A lone tryptophan, set in a loop, is the most distinctive residue of this site on the thioredoxin domain of 5'-adenylylsulfate reductase-like 2 from rice (Oryza sativa subsp. japonica). The site also takes in loops near the N-terminus and a partly helical stretch that runs from glutamates to arginines.

The target sequence: GDAAPVCTRPSAAEAIVGSPEACRSPLRRPLGVTEGDDAILARAVNLLHANKEDFAAVLFYASWCPFSQECRLRFEKLACIFPTIRHLAIEESTVRLRTRYRYGIHGYPTLFLINSTVRVRYHGPRTVKSLAAFYNDVSG

The starting binder, an antibody Fv: VH: DVQLQESGPSLVKPSQTLSLTCSVTGDSISDNQWSWIRKFPGNRLEYMGFVDYDGNTYYNPSLKSRISITRDTSKNQYYLDLNSVTTEDTATYYCANRAGPYWGQGTLVTVSA VL: DIVLTQSPATLSVTPGNSVSLSCRASQSIYLSLHWYQQKSHESPRLLIKYRSQRLSGIPSRFSGSGSGTDFTLSINSVETEDFGMYFCQQVFSLVRTFGGGTKLEIK

Predicted structure:
Amino acid sequence: GDAAPVCTRPSAAEAIVGSPEACRSPLRRPLGVTEGDDAILARAVNLLHANKEDFAAVLFYASWCPFSQECRLRFEKLACIFPTIRHLAIEESTVRLRTRYRYGIHGYPTLFLINSTVRVRYHGPRTVKSLAAFYNDVSG
Amino acid sequence: DVQLQESGPSLVKPSQTLSLTCSVTGDSISDNQWSWIRKFPGNRLEYMGFVDYDGNTYYNPSLKSRISITRDTSKNQYYLDLNSVTTEDTATYYCANRAGPYWGQGTLVTVSA
Amino acid sequence: DIVLTQSPATLSVTPGNSVSLSCRASQSIYLSLHWYQQKSHESPRLLIKYRSQRLSGIPSRFSGSGSGTDFTLSINSVETEDFGMYFCQQVFSLVRTFGGGTKLEIK
Repeated sequence: GDAAPVCTRPSAAEAIVGSPEACRSPLRRPLGVTEGDDAILARAVNLLHANKEDFAAVLFYASWCPFSQECRLRFEKLACIFPTIRHLAIEESTVRLRTRYRYGIHGYPTLFLINSTVRVRYHGPRTVKSLAAFYNDVSG
Repeated sequence: DVQLQESGPSLVKPSQTLSLTCSVTGDSISDNQWSWIRKFPGNRLEYMGFVDYDGNTYYNPSLKSRISITRDTSKNQYYLDLNSVTTEDTATYYCANRAGPYWGQGTLVTVSA
Repeated sequence: DIVLTQSPATLSVTPGNSVSLSCRASQSIYLSLHWYQQKSHESPRLLIKYRSQRLSGIPSRFSGSGSGTDFTLSINSVETEDFGMYFCQQVFSLVRTFGGGTKLEIK
């Protein structure tokens, strides 16, 4: 399929806000997604390296980017489907440039599944079905 | 330990340019994005604009013809210039990182004849 | 332009009681709302990001809720150090905007 579109720089164009479907989870933690920053990301990576957690899903997104906002909503659904995977959403304004380089972030959204040894970037369509397949393929 | 400090004149005459400096320690200014915010008498906050990693600037439309934000990565400083000020520009001016947890102490700038 | 309307403008409370501060956005901003506190002669202090994520060092009596257009900051058992101004900020659009503020004062 076609590569999903990304935002590389802020623009005057604004996304059309649809009626996004959020996961209706009974969990006390709303939808299981944590809004993070560089510090929260570093702590999550340390837990993976210490083998205290198996996987984390990390979504780098931009609040000004319509593709990011749509992906953010689907990420919430994935957190409900895969509650054993920590889900971190990291808005671009909280990311230091060195982290952007370390993760090779050239546009938004950018999604990774990370374990103690590897970091797998997602390149496919941003449907819940395709993302869930990716999670299953990477995490087994 | 990121610290931000505003500096500049506390009194500016109408029609002149208000110029402020933000000095940053504990972080490289090229590693982050930086904003200017002001607080008017009466406790109204206004986000003025920011500069990104590449030096690109994004301004509040209400100020876009008058505002300039620049930076000097070698001095680890960034700057606000606000042209053609009036008494309505009297405010406390803050520098802050764009994400919001780090703020300077603020500097009151009064515009009066 | 995303306009944030805070209410009430002033809220008088006896320490120990609980309060709720309202912020309403002119369009859906999903979860993209921050809450700041500003005491006299201090810089704004970020309390809560993205509706509900308390920053490190912020007491648990502060909590945020809501989504879309209607947001609430709750303070359980207000303490004397909590008095001051509270601002919401939308972080949905590139150029952010603040609400007009709520002054929390001793009754």

Every structure and binding outcome here is computed rather than measured. Binder residues are marked VH or VL, and residues with no chain label belong to the target. Numbering runs sequentially along each chain.

The first trial is VH Q33H + VL L94D, which on a quick pass seems to hurt predicted binding badly. In the template, the best design so far, VH Q33 hydrogen-bonds to E92, and VL L94 lies against P10 and the tryptophan, W64. The variant cannot be placed reliably. A carboxylate may suit those nonpolar rings poorly, but either edit could be responsible.

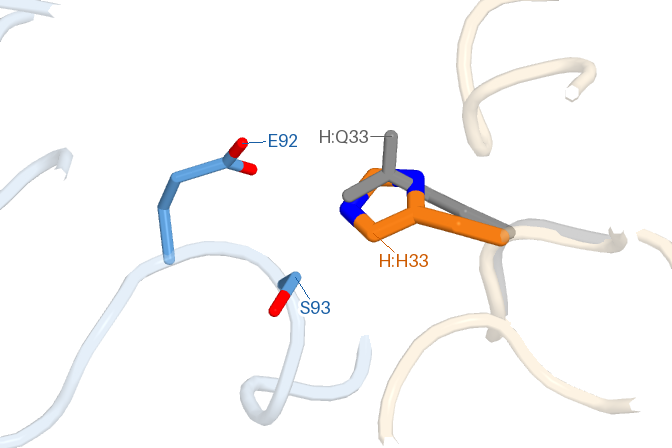
VH Q33H overlaid on the template's pose near target E92 and S93, with the old side chain gray, the new one orange and target residues blue. Dashes in these pictures mark polar contacts in a single prediction; a bond that most other predictions lack is treated as absent in the text.

With VH R98Y, the binder's hold on the target is expected to loosen sharply. The arginine in CDR-H3 forms a salt bridge with E92 and rests against S93, whereas the tyrosine variant has no dependable pose. A neutral ring cannot replace that charge pair, which may be part of the cost.

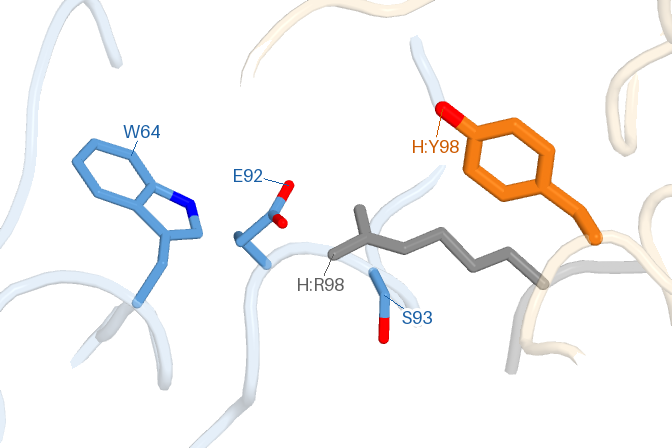
VH R98Y beside target W64, E92 and S93.

Against the template, VH D31E likely wins on predicted binding, and it is carried forward. Either acid in CDR-H1 lies against target R96 and R98, forms salt bridges with both, and hydrogen-bonds to the backbone of L97 and R98. Elsewhere, VL Q53 gains a hydrogen bond to the E35 backbone. The extra methylene may ease the reach to the arginines, though the unchanged local contacts do not explain the gain.

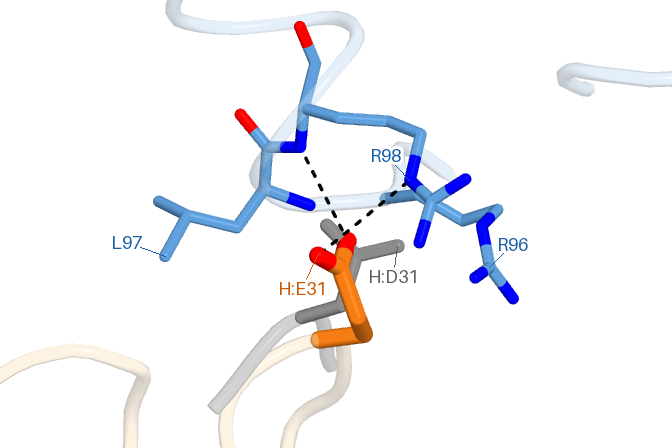
VH D31E with target R96, L97 and R98.

VL Q53E + VL L94N amounts to a neutral change in the prediction, so the template stays. VL Q53 touches E35 and bonds to its backbone, while the glutamate lies against I40 instead. The asparagine keeps W64 but lets go of P10. The pose shifts, parting VH Y58 from P10 and VL Y30 from P20, apparently at little net cost.

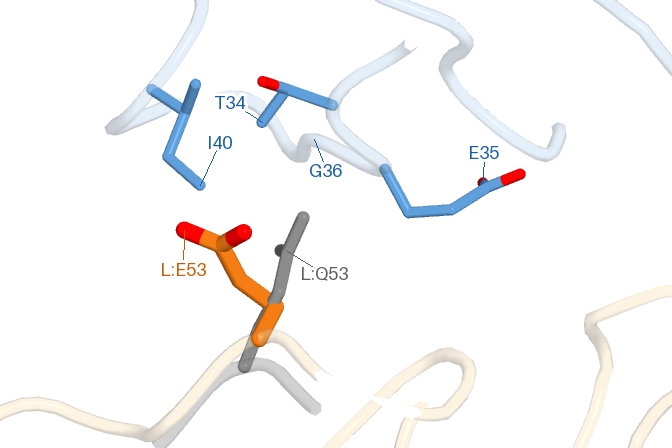
VL Q53E with target T34, E35, G36 and I40.

By the model's reckoning, the VH R98K variant is a far weaker binder than the template. No trustworthy pose remains in which to look for the E92 bridge or the S93 contact. Since lysine keeps the charge and fares as poorly as tyrosine, the position probably depends on arginine's reach and its flat guanidinium group, which can donate several hydrogen bonds.

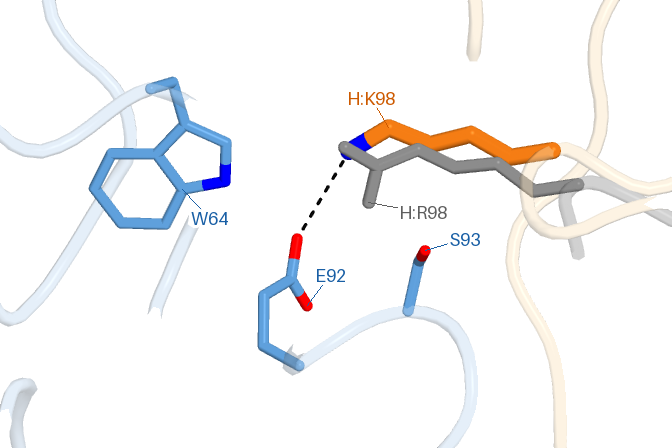
VH R98K beside target W64, E92 and S93.

The computed verdict on VL S28D is steady binding, and the edit is left behind. The serine only grazes S19, the aspartate only grazes R24, and VL Y30 loses P20. This position seems too peripheral for the added charge to matter.

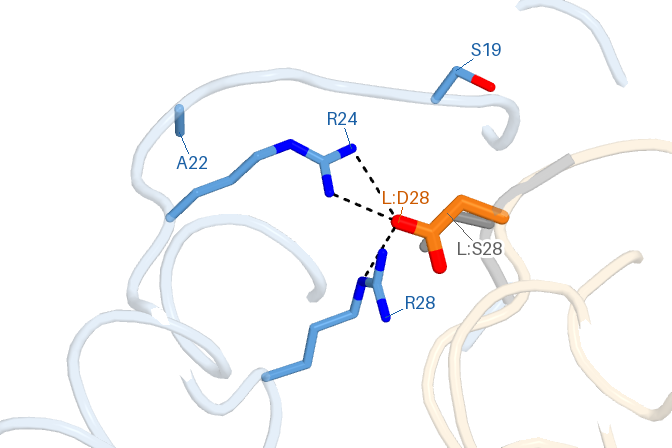
VL S28D among target S19, A22, R24 and R28.

At a glance, VH D27F + VH E31S seems to hurt modelled binding severely. In the template both acids pair with target R96, and VH E31 also pairs with target R98. Without them the model finds no convincing arrangement. Leaving that basic patch without countercharge is a plausible cause, although the two edits cannot be separated.

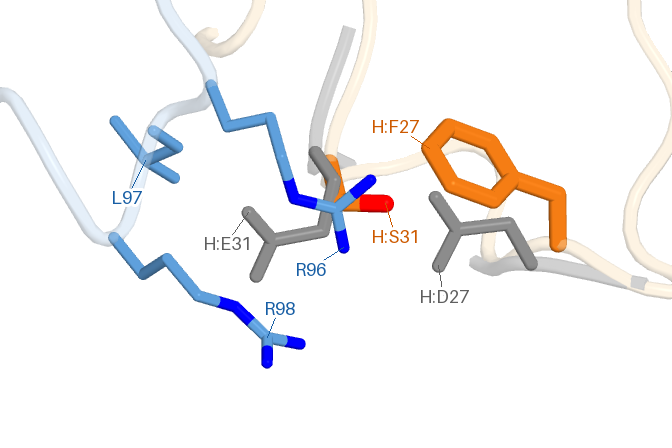
VH D27F + VH E31S overlaid on the template's pose near target R96, L97 and R98.

With VL Q53K + VL R96A in place, the binder's hold is predicted to loosen. VL Q53 engages E35, while VL R96 forms a salt bridge with E91 and a hydrogen bond with S93. Neither replacement keeps a stable contact, and the Fv sits differently. Alanine cannot supply the arginine's polar bonds, but the lysine may share the blame.

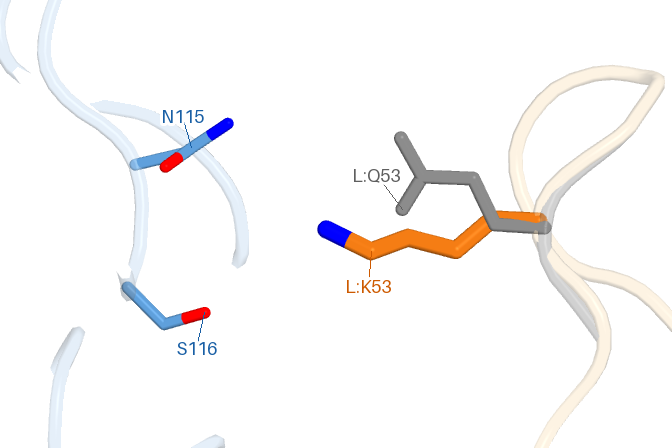
VL Q53K near target N115 and S116, with the template overlaid on the variant's pose.

Set against the template, VL Y50W + VL L94R likely wins on computed binding, and both edits are kept. The tryptophan in CDR-L2 covers E35 and E91 as the tyrosine does, though it no longer touches T94. The arginine in CDR-L3 preserves leucine's packing against P10 and W64, and also reaches S11 and bonds to its backbone. A broader ring and a long chain with a polar tip could each contribute.

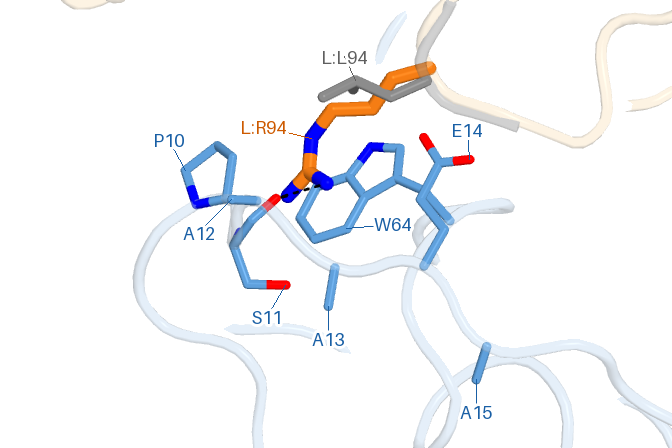
VL L94R with target P10 through A15 and W64.

VL Q53A comes out as a predicted setback. Alanine still touches E35 but loses the hydrogen bond to its backbone. The pose shifts, so that VL S32 gains a bond to Q69 while VL Y30 comes away from G18, S19 and P20. The earlier glutamate variant also lacks the E35 bond yet ties, so the cost may lie in the shorter side chain and the wider rearrangement.

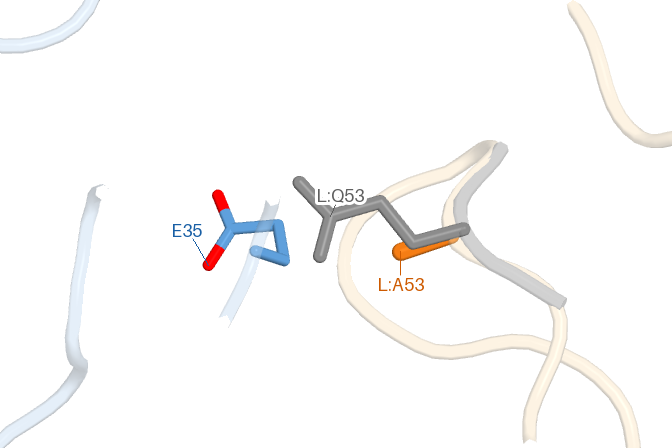
VL Q53A at target E35, with the template overlaid on the variant's pose.

The model rates VH A99S + VL V91S about as good a binder as the template, which stays. VH S99 lies against T94 just as alanine does, while VL S91 merely brushes S63, without the valine's backbone hydrogen bond. VH Y53 gains contact with target R96 but loses its bond to the E92 backbone, VH E31 loses one to the L97 backbone, and VL Q53 stops packing against E35. The contacts do not explain why these losses cost so little.

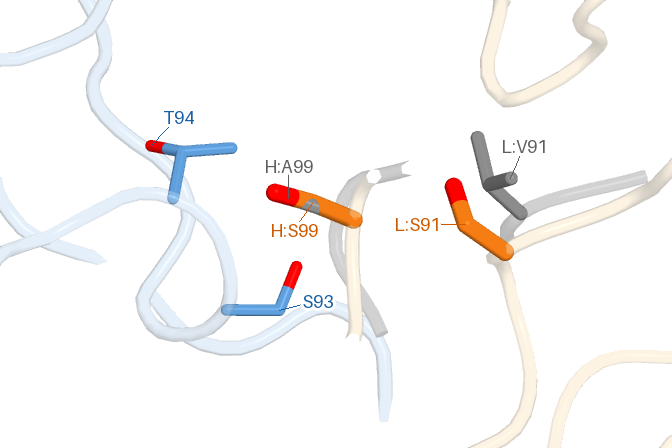
VH A99S + VL V91S with target S93 and T94.

For VL W50Y + VL L55V, the verdict is that predicted binding worsens. The restored tyrosine still covers E35 and E91 and even adds a hydrogen bond to E91, but VL R94 loses its bond to S11 and VL Y30 leaves P20. Neither residue at VL 55 makes lasting contact with the target. That points to the larger ring being useful, though an indirect effect of the valine remains possible.

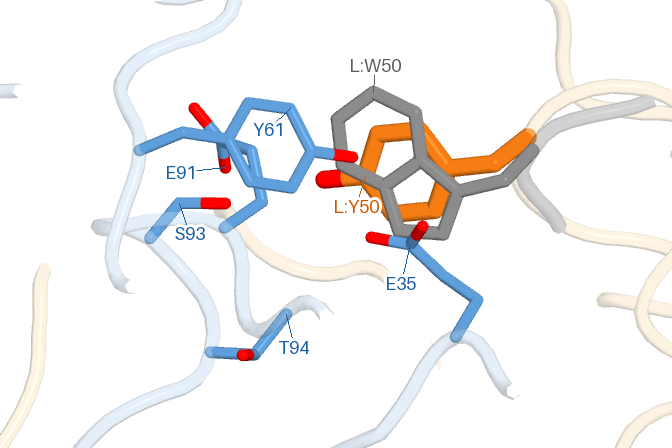
VL W50Y among target E35, Y61, E91, S93 and T94, with the template overlaid on the variant's pose.

A quick look at VH E31V + VL R94Y suggests heavy damage to predicted binding. Valine retains only the main-chain hydrogen bond with L97, giving up the packing and salt bridges with target R96 and R98. Tyrosine still lies against P10, S11 and W64 but makes no bond to S11, and VL Y30 loses S19. The missing acid is the likelier cause, in line with the earlier VH E31S variant, although neither trial isolates it.

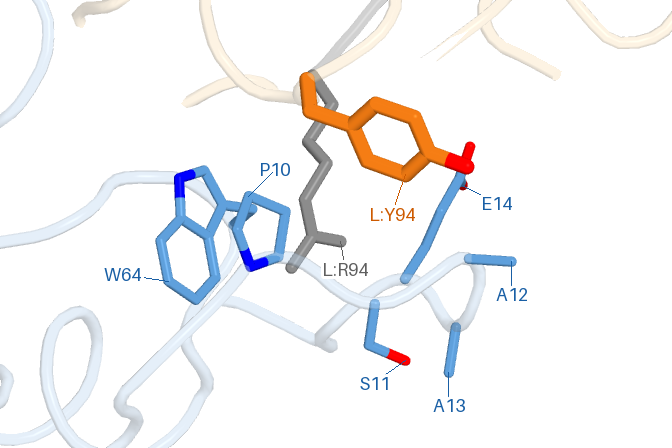
VL R94Y with target P10 through E14 and W64.

Given VH N56S + VL R94K, the binder's grip is expected to hold, and the template is unchanged. Serine drops the asparagine's glancing contact with P10, while lysine keeps P10 and W64 but loses S11. As the pose shifts, the salt bridge from VH D54 to R100 breaks and VL Y30 leaves S19 and P20. The tie suggests that the S11 bond is dispensable.

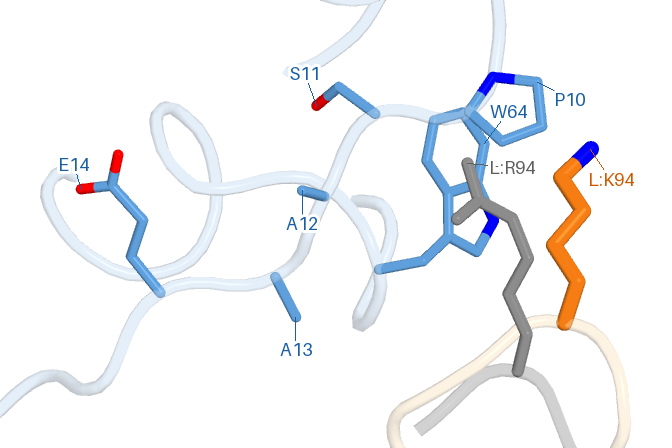
VL R94K with target P10 through E14 and W64.

The best design overall carries VH D31E + VL Y50W + VL L94R. It is predicted to bind far better than the starting Fv, with a confidently modelled interface.

Its sequence: VH: DVQLQESGPSLVKPSQTLSLTCSVTGDSISENQWSWIRKFPGNRLEYMGFVDYDGNTYYNPSLKSRISITRDTSKNQYYLDLNSVTTEDTATYYCANRAGPYWGQGTLVTVSA VL: DIVLTQSPATLSVTPGNSVSLSCRASQSIYLSLHWYQQKSHESPRLLIKWRSQRLSGIPSRFSGSGSGTDFTLSINSVETEDFGMYFCQQVFSRVRTFGGGTKLEIK

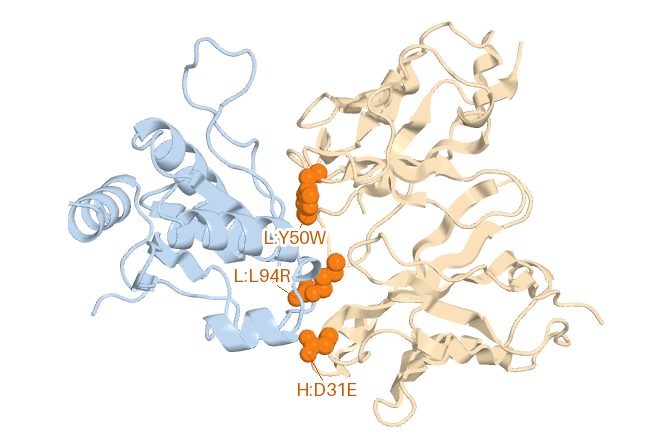
The final complex, with the target pale blue, the binder pale orange and the side chains that differ from the start as orange spheres.

The predictions favor a binder that matches both charged halves of the target's E91 to R100 stretch. Target R96 and R98 call for acids in CDR-H1, with VH D27 retained and glutamate preferred over aspartate at VH 31. E92 calls for arginine at VH 98, where even lysine does not serve, and E91 is met by VL R96. Around E35, the favored residues are glutamine at VL 53 and, less certainly, tryptophan at VL 50. Against P10 and W64, VL 94 accepts several side chains, with arginine or lysine in the best-rated designs.

The predictions argue against replacing VH R98, stripping the acids from CDR-H1 or trimming VL Q53 to alanine. VH Q33H, VL L94D and VL R96A are also suspect, though each appears only alongside another edit.